# Fitting a minibinder to a DUF5615 protein

The surface covered by this binder is mostly one face of a helix, where methionine, valine and leucine side chains form a hydrophobic patch. Aromatic residues from nearby strands and a loop extend the patch, and charged residues lie around it. It belongs to a DUF5615 domain-containing protein from Nostoc sp. PCC 7107.

Target sequence: MFWAYLELRLSRTGLSDEEQLAISTEQQRVFYTFNVSDFCQLHSLYIIEKRIHSGIVISTQDYSIGEQMRRVLKLMTTKSAENMENQLVFLSAYPEE

The binder is a helical protein of 82 residues.

Starting sequence: SPESIREILKKLVKQVKKLVKKIKKEEKDPKKAKKKIKQIAAPLLALIDMFMISFDDIIELLEEEGLDELAEMVKELEKEEQ

Here is the predicted structure of the unmutated complex.
């Protein structure tokens, strides 16, 4: 099972947040975003409507690129992609080694 | 001043190397250790895709740190991405 994040590729397409999450889910990829409010709301809607997504990771632009990479590595070596189904996690919960 | 991409990737690969050393220390069966090490390739592929990292750069750095088997796995996964 391979992890992949689409946020960096999809953020420039003009698609809605729901469309972006649907695309990442169709590709069985975890969605990585800096948009806390909109995706927390979208996640809650998915749970209420009993819809499935492949996972959401909430990050912050306050992290340097290197810090993001190292925290994502920690996340991916701690959780499997299967464990990310219908989950929303904050990258802040995964400190660098 | 901001870190260069190369310096960022070196730190990432050193974190991978520490993980590999931990696996080898904890898993004494060489076949099981090898399997666990290969499972690191998927996180690396995801990082490459997410952050538009050069396959050649990450492969070179893995080889420089003695992680040749993992570098080979990343090369094979690059072919599947094509």
């Amino acid at each position: 099972m391979f992890w992949a994040y689409l946020e960096l590729r999809l953020s420039r397409t003009g698609l809605s947040d729901e469309e972006q999450l649907a695309i990442s889910t169709e590709q069985q990829r975890v969605f990585y975003t800096f948009n806390v409010s909109d995706f927390c709301q979208l996640h809650s809607l998915y749970i209420i409507e009993k819809r499935i997504h492949s996972g959401i990771v909430i990050s912050t632009q306050d992290y340097s690129i290197g810090e993001q990479m190292r925290r994502v590595l920690k996340l991916m070596t701690t959780k499997s992609a299967e464990n990310m189904e219908n989950q929303l996690v904050f990258l802040s919960a995964y400190p660098e080694e | 001043s901001p870190e260069s991409i190369r310096e960022i990737l070196k730190k990432l690969v050193k974190q991978v190397k520490k993980l590999v050393k931990k696996i080898k220390k904890e898993e004494k069966d060489p076949k099981k250790a090898k399997k666990k090490i290969k499972q690191i390739a998927a996180p690396l592929l995801a990082l490459i895709d997410m952050f538009m990292i050069s396959f050649d750069d990450i492969i070179e750095l893995l080889e420089e740190e003695g992680l040749d088997e993992l570098a080979e796995m990343v090369k094979e996964l690059e072919k599947e991405e094509q």

All structures and binding effects here are predictions from computer-built complexes, and none is a measurement.

At the start, the binder's first helix lays I8, L12, Q15 and L19 along the target helix from G66 to T77. Its second helix sets L47, M50 and F51 against the hydrophobic patch, while its D49 pairs with target R9 and R29. Each candidate is made from, and compared with, the best design so far, called the parent sequence.

## Candidate 1: I8M, A46K, E80S

Binder I8, in helix 1, rests on target G66, and A46, in helix 2, meets target W3 and M76. E80, in helix 4, has no lasting target contact. With these mutations included, the binder is predicted to track the parent sequence closely, and none is kept.

M8 also reaches target I65 and M69, but K46 loses target W3, and D49 loses its salt bridge to target R9. The gains and losses may cancel.

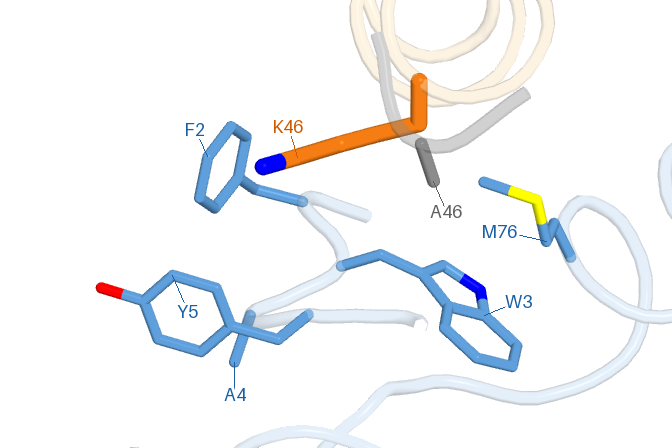
A46K near target W3 and M76, with the old side chain in gray, the new one in orange and target residues in blue. Only one of the repeated predictions is pictured each time, with dashes for its possible hydrogen bonds; the description keeps to bonds found in a majority of the models.

## Candidate 2: V16K

Binder V16, in helix 1, only grazes target L73. The predicted effect of V16K on binding is strongly unfavorable, so valine stays.

No reliable bound arrangement emerges. A long, charged side chain may be costly beside the hydrophobic patch, or it may disturb the binder's own packing.

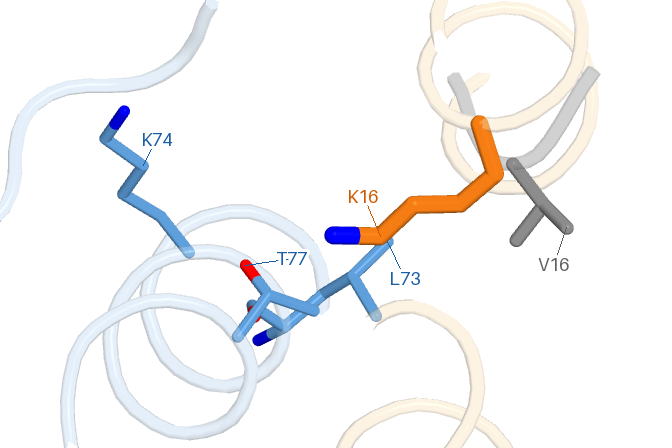
V16K overlaid on the parent's pose, near target L73, K74 and T77.

## Candidate 3: K11R, L45Y, A46G

In helix 1, K11 brushes target R70. In helix 2, L45 has no consistent target partner, and A46 sits against target W3 and M76. Relative to the parent sequence, these mutations make the modelled interaction weaker, and they are dropped.

R11 puts positive charge near target R70, G46 retains only a faint contact with target M76, and binder Q15 loses its hydrogen bond to the target R70 backbone. Repulsion, lost packing and glycine's tendency to loosen helices could all contribute.

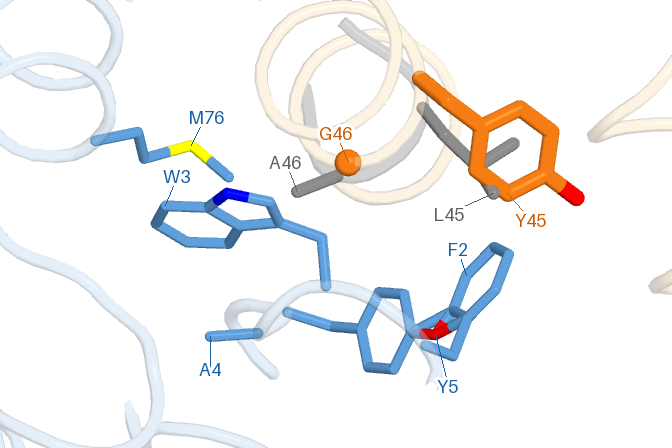
A46G and L45Y with target F2, W3 and M76.

## Candidate 4: L19M, L45I, L47A

L19, in helix 1, lies on target T77. In helix 2, L45 makes no regular target contact, whereas L47 nestles among target M69, V72 and L73. With these mutations, the binder is expected to rank far below the parent sequence, which stands.

The candidate cannot be placed on the target with confidence. Shrinking L47 plausibly leaves a hole in the middle of the interface, though the other mutations may share the blame.

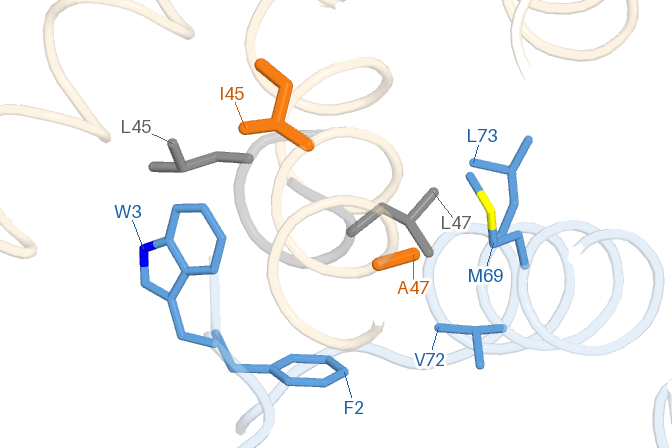
L47A and L45I with target W3, M69, V72 and L73.

## Candidate 5: K22R

Binder K22, in helix 1, has no persistent contact with the target. Compared with the parent sequence, the binder carrying K22R shows a gain in predicted affinity, and the mutation is carried forward.

Binder Q15 now touches target E97, and P43 reaches target T77. However, R22 sits near the like-charged target K74, and D49 loses its salt bridge to target R9. The binder may settle a little differently, but the contacts offer no clear explanation.

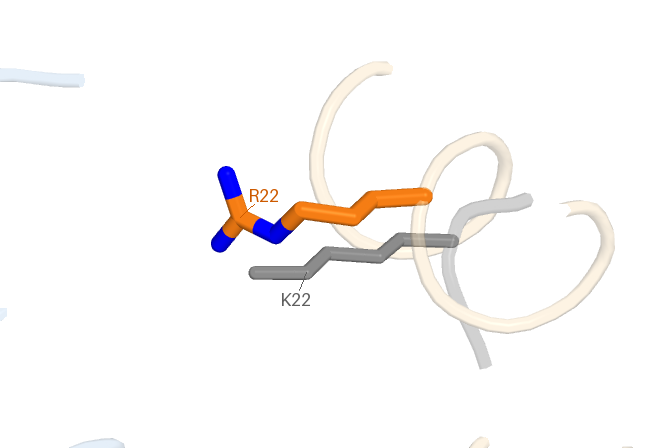
K22R, with no target residue close enough to be drawn.

## Candidate 6: K11H

In the new parent sequence, K11 in helix 1 lies against target R70. With K11H included, the binder is predicted to underperform by a wide margin, so lysine remains.

The model gives no trustworthy complex. Lysine's flexible chain may run alongside the target arginine while holding its charge away, something a short, rigid histidine ring would struggle to do.

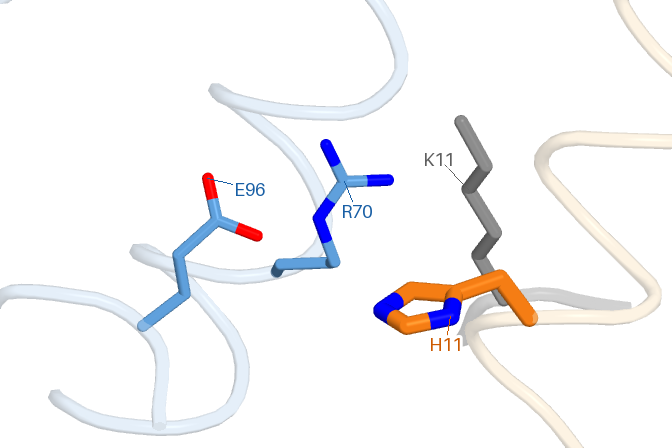
K11H beside target R70 and E96.

## Candidate 7: L12Q

Binder L12, in helix 1, presses into target M69, R70 and L73. The computed effect of L12Q on binding is highly unfavorable, and it is discarded.

There is no dependable binding position to inspect. Glutamine is close to leucine in size, but burying its polar amide here probably costs hydrogen bonds to water that the patch cannot replace.

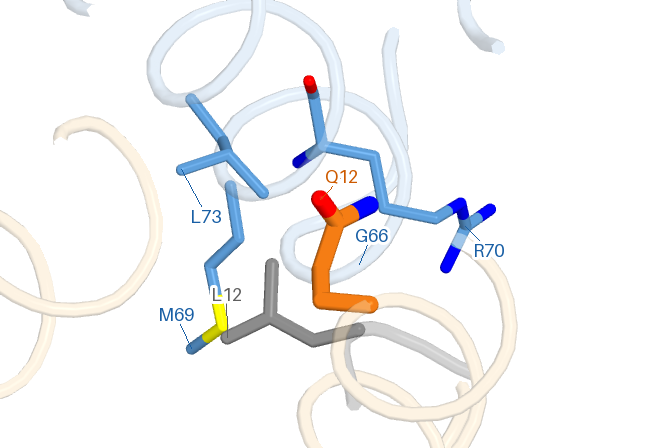
L12Q superimposed on the parent's pose, with target G66, M69, R70 and L73.

## Candidate 8: L47F

L47, in helix 2, fills the space between target M69, V72 and L73. Relative to the parent sequence, L47F makes the predicted interaction much weaker and is not kept.

The binder's placement becomes uncertain. Phenylalanine is also hydrophobic, so the likely problem is shape: its broad, flat ring may not fit a space that accommodates leucine.

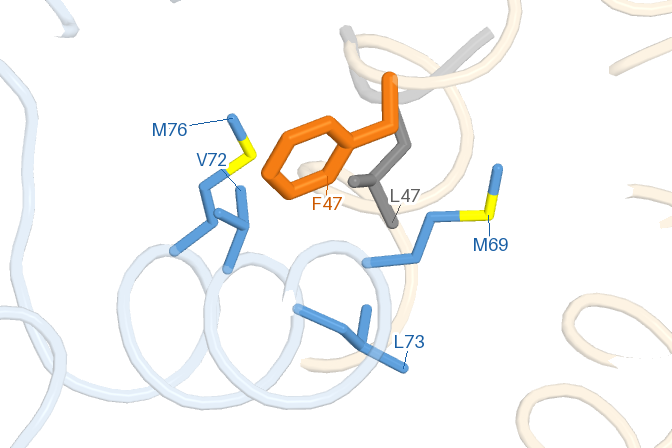
L47F laid over the parent's pose, among target M69, V72, L73 and M76.

## Candidate 9: P43A

Binder P43 lies within helix 2 and contacts target M76 and T77. With P43A, the binder is predicted to rank above the parent sequence, so this mutation joins K22R.

A43 touches only target M76, and F51 loses contact with target V72. Meanwhile, binder V16 and L19 close onto target L73, and L19 also reaches target E97. Proline cannot donate a backbone hydrogen bond, so alanine may make helix 2 more regular and let helix 1 seat more closely.

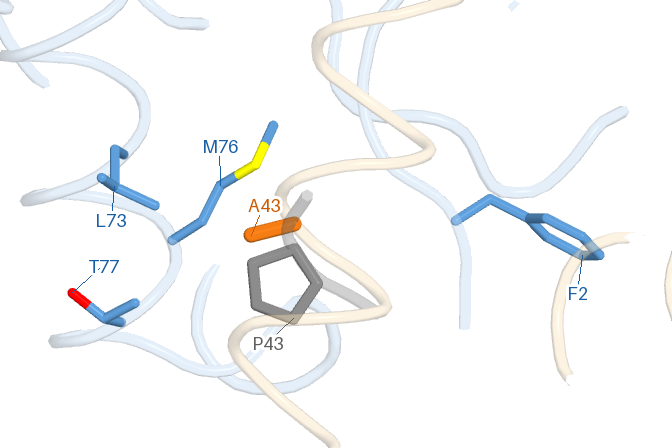
P43A near target F2, L73, M76 and T77.

## Candidate 10: L12M

L12 still spans target M69, R70 and L73 from helix 1. Compared with the parent sequence, the binder carrying L12M shows a loss of computed affinity, and leucine stays.

Of those partners, M12 holds only M69, although binder I8 gains contact with target G66. Unbranched methionine apparently covers this site less well than forked leucine.

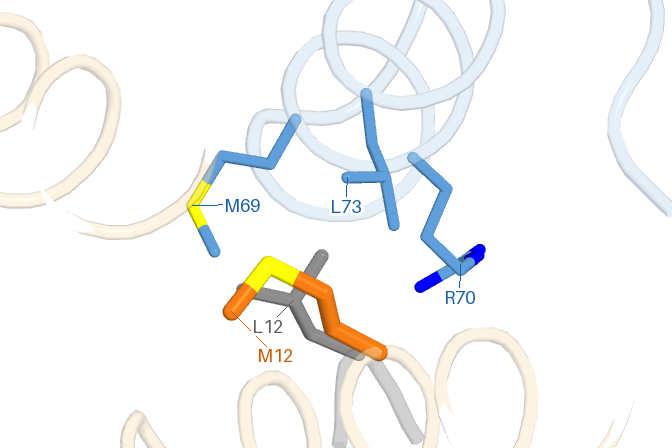
L12M with target M69, R70 and L73.

## Candidate 11: L12Q

L12Q returns, now in a parent sequence containing P43A, and again replaces the leucine on target M69, R70 and L73. With it included, the binder is expected to fall far short of the parent sequence, and it is rejected.

This time the contacts can be read. Q12 touches only target R70, and binder Q15 loses its packing on target R70 and L73 along with its hydrogen bond to that arginine's backbone. A polar residue here seems to loosen the next helical turn too.

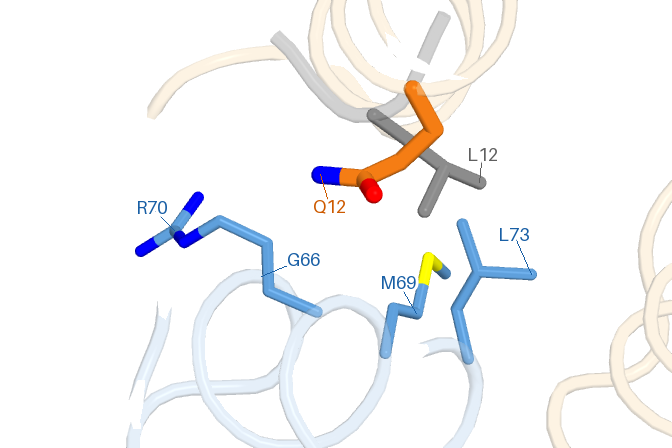
L12Q beside target G66, M69, R70 and L73.

## Candidate 12: F51L

Binder F51, at the end of helix 2, leans on target Q68 and M69. The predicted effect of F51L on binding is severely unfavorable, so phenylalanine is retained.

No convincing complex results. Leucine may lack the reach and flat surface that an aromatic ring supplies here.

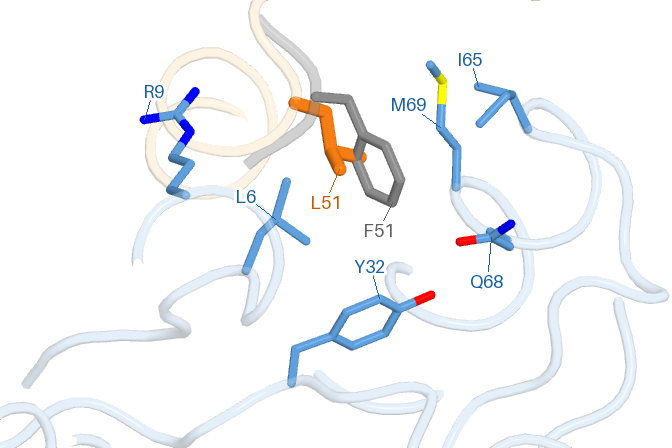
F51L placed on the parent's pose, near target Y32, I65, Q68 and M69.

## Candidate 13: M52D

M52, in the loop after helix 2, makes only glancing contact with target R9. Relative to the parent sequence, M52D makes the modelled interaction neither clearly stronger nor weaker, and it is not adopted.

D52 does form a salt bridge with target R9. In a flexible loop, that attraction may just repay the cost of shedding water and holding both side chains still.

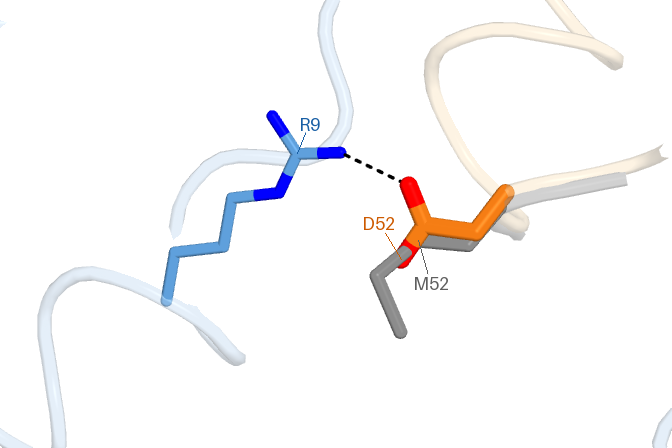
M52D next to target R9.

## Candidate 14: F51W

Here binder F51, resting on target Q68 and M69, becomes a larger aromatic residue. With F51W, the binder is predicted to rank alongside the parent sequence, which is unchanged.

W51 keeps both partners and adds target Y32, I65 and V72, but L47 loses target L73 and M50 loses target V72. The bigger ring appears to gain contact at its neighbors' expense.

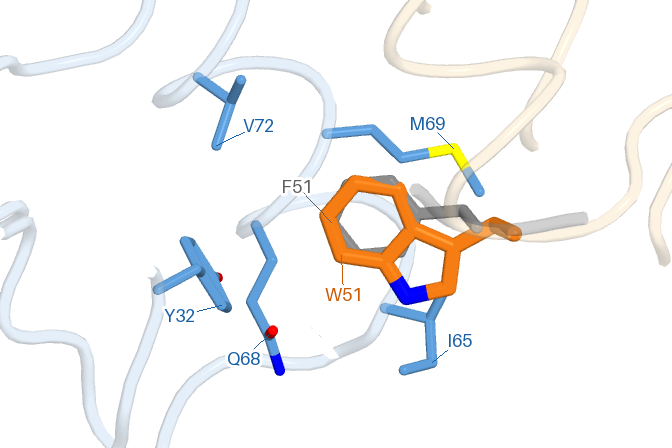
F51W among target Y32, I65, Q68, M69 and V72.

## Candidate 15: I5M, Q15T, D49E

In helix 1, I5 skims target M69, while Q15 contacts target R70, L73 and E97 and hydrogen-bonds to the R70 backbone. In helix 2, D49 currently forms salt bridges with target R9 and R29, plus a backbone hydrogen bond with R9. Compared with the parent sequence, this candidate shows essentially no change in predicted affinity and is set aside.

M5 remains marginal, T15 keeps only target E97, and E49 pairs only with target R29. Binder L12, V16 and L47 all lose target L73. The contacts do not explain why these losses cost so little.

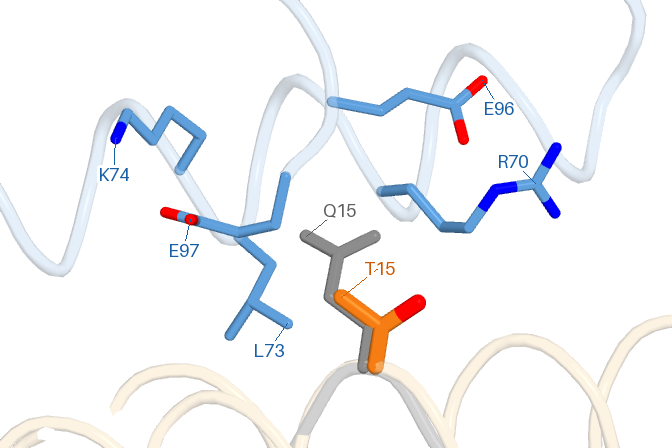
Q15T with target R70, L73 and E97.

## Candidate 16: R22E

Binder R22, in helix 1, now forms a salt bridge with target E97 while lying near target K74. With the charge reversed by R22E, predicted binding stays close to that of the parent sequence, which keeps its arginine.

E22 finds no stable target partner, and binder L19 loses target E97. Removing an attraction and a repulsion together may leave little net change.

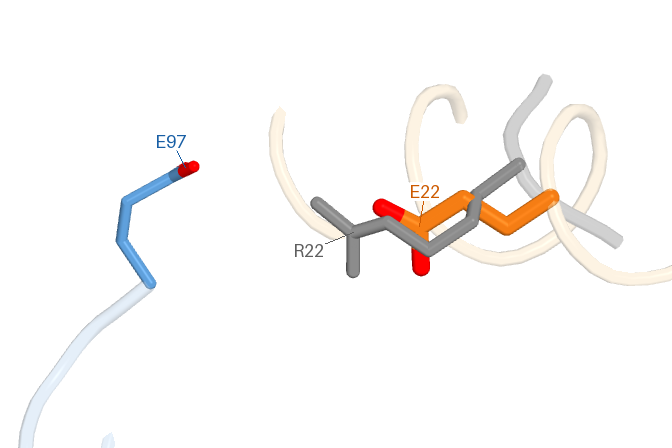
R22E near target E97.

## Candidate 17: L12F

An aromatic ring replaces the helix 1 leucine that covers target M69, R70 and L73. The computed effect of L12F on binding is unfavorable, and it is left behind.

F12 keeps the same partners, but binder I8 loses target M69, and Q15 loses both target L73 and its hydrogen bond to the target R70 backbone. The ring may prop helix 1 away from the surface.

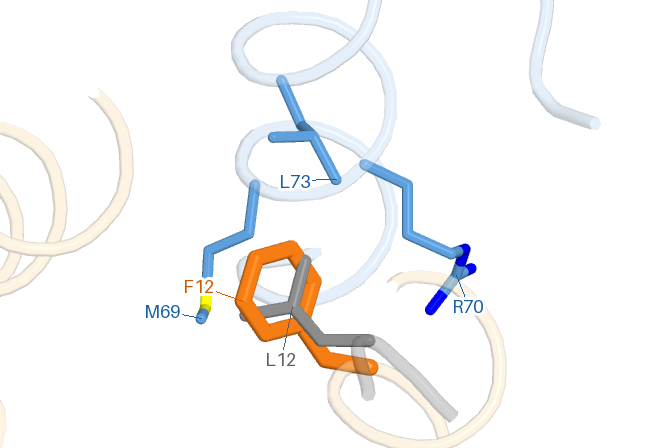
L12F against target M69, R70 and L73.

## Candidate 18: L47I, D49E, M52E

In helix 2, L47 sits among target M69, V72 and L73, and D49 pairs with target R9 and R29. Loop residue M52 just reaches target R9. Relative to the parent sequence, these mutations make the predicted interaction stronger, and all are kept.

I47 has the same hydrophobic partners, E49 holds both salt bridges, and E52 has no lasting target contact. Binder E81 gains target F2, while M50 loses target A4. Isoleucine may fit more snugly, or extra negative charge may suit the arginine-bearing edge, but no single mutation can be credited.

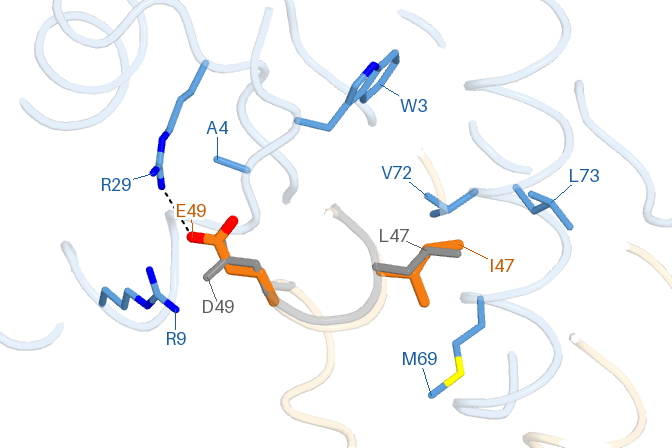
L47I and D49E with target R9, R29, M69, V72 and L73.

## The final design

Candidate 18 is the best design overall. It carries K22R, P43A, L47I, D49E and M52E, and is predicted to bind far better than the starting sequence, with a confidently modelled interface.

Final sequence: SPESIREILKKLVKQVKKLVKRIKKEEKDPKKAKKKIKQIAAALLAIIEMFEISFDDIIELLEEEGLDELAEMVKELEKEEQ

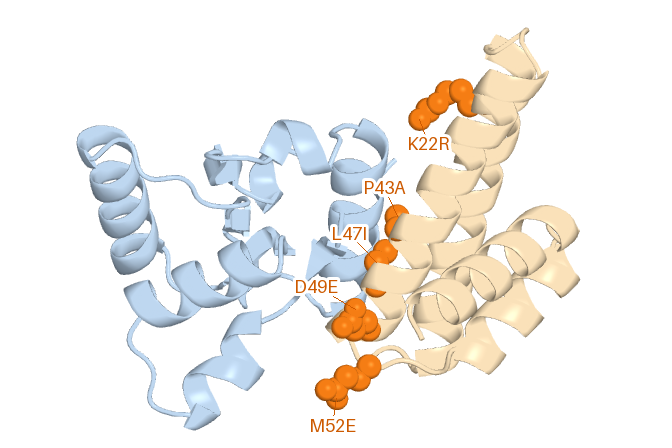
The whole final complex, with the target in pale blue, the binder in pale orange and side chains that differ from the start as orange spheres.

## What this target wants from a binder

The predictions favor closely fitted hydrophobic side chains over target M69, V72 and L73. On the binder, that means leucine at 12, leucine or isoleucine at 47, and phenylalanine or tryptophan at 51. Binder V16 and L19 help cover target L73, and M50 extends the interface to target Y5 and Y32.

Around that center, the predictions prefer alanine to proline at binder position 43 and lysine to histidine at 11. An acidic residue at 49 complements target R9 and R29. Arginine improves on lysine at 22, although glutamate later does about as well, and an added salt bridge from 52 brings no predicted gain by itself.

The changes to avoid, according to the models, are polar or charged residues at binder positions 12 and 16, methionine at 12, phenylalanine at 12 or 47, and leucine in place of the ring at 51. Glycine at 46 and alanine at 47 also look risky, though each appears only alongside other mutations.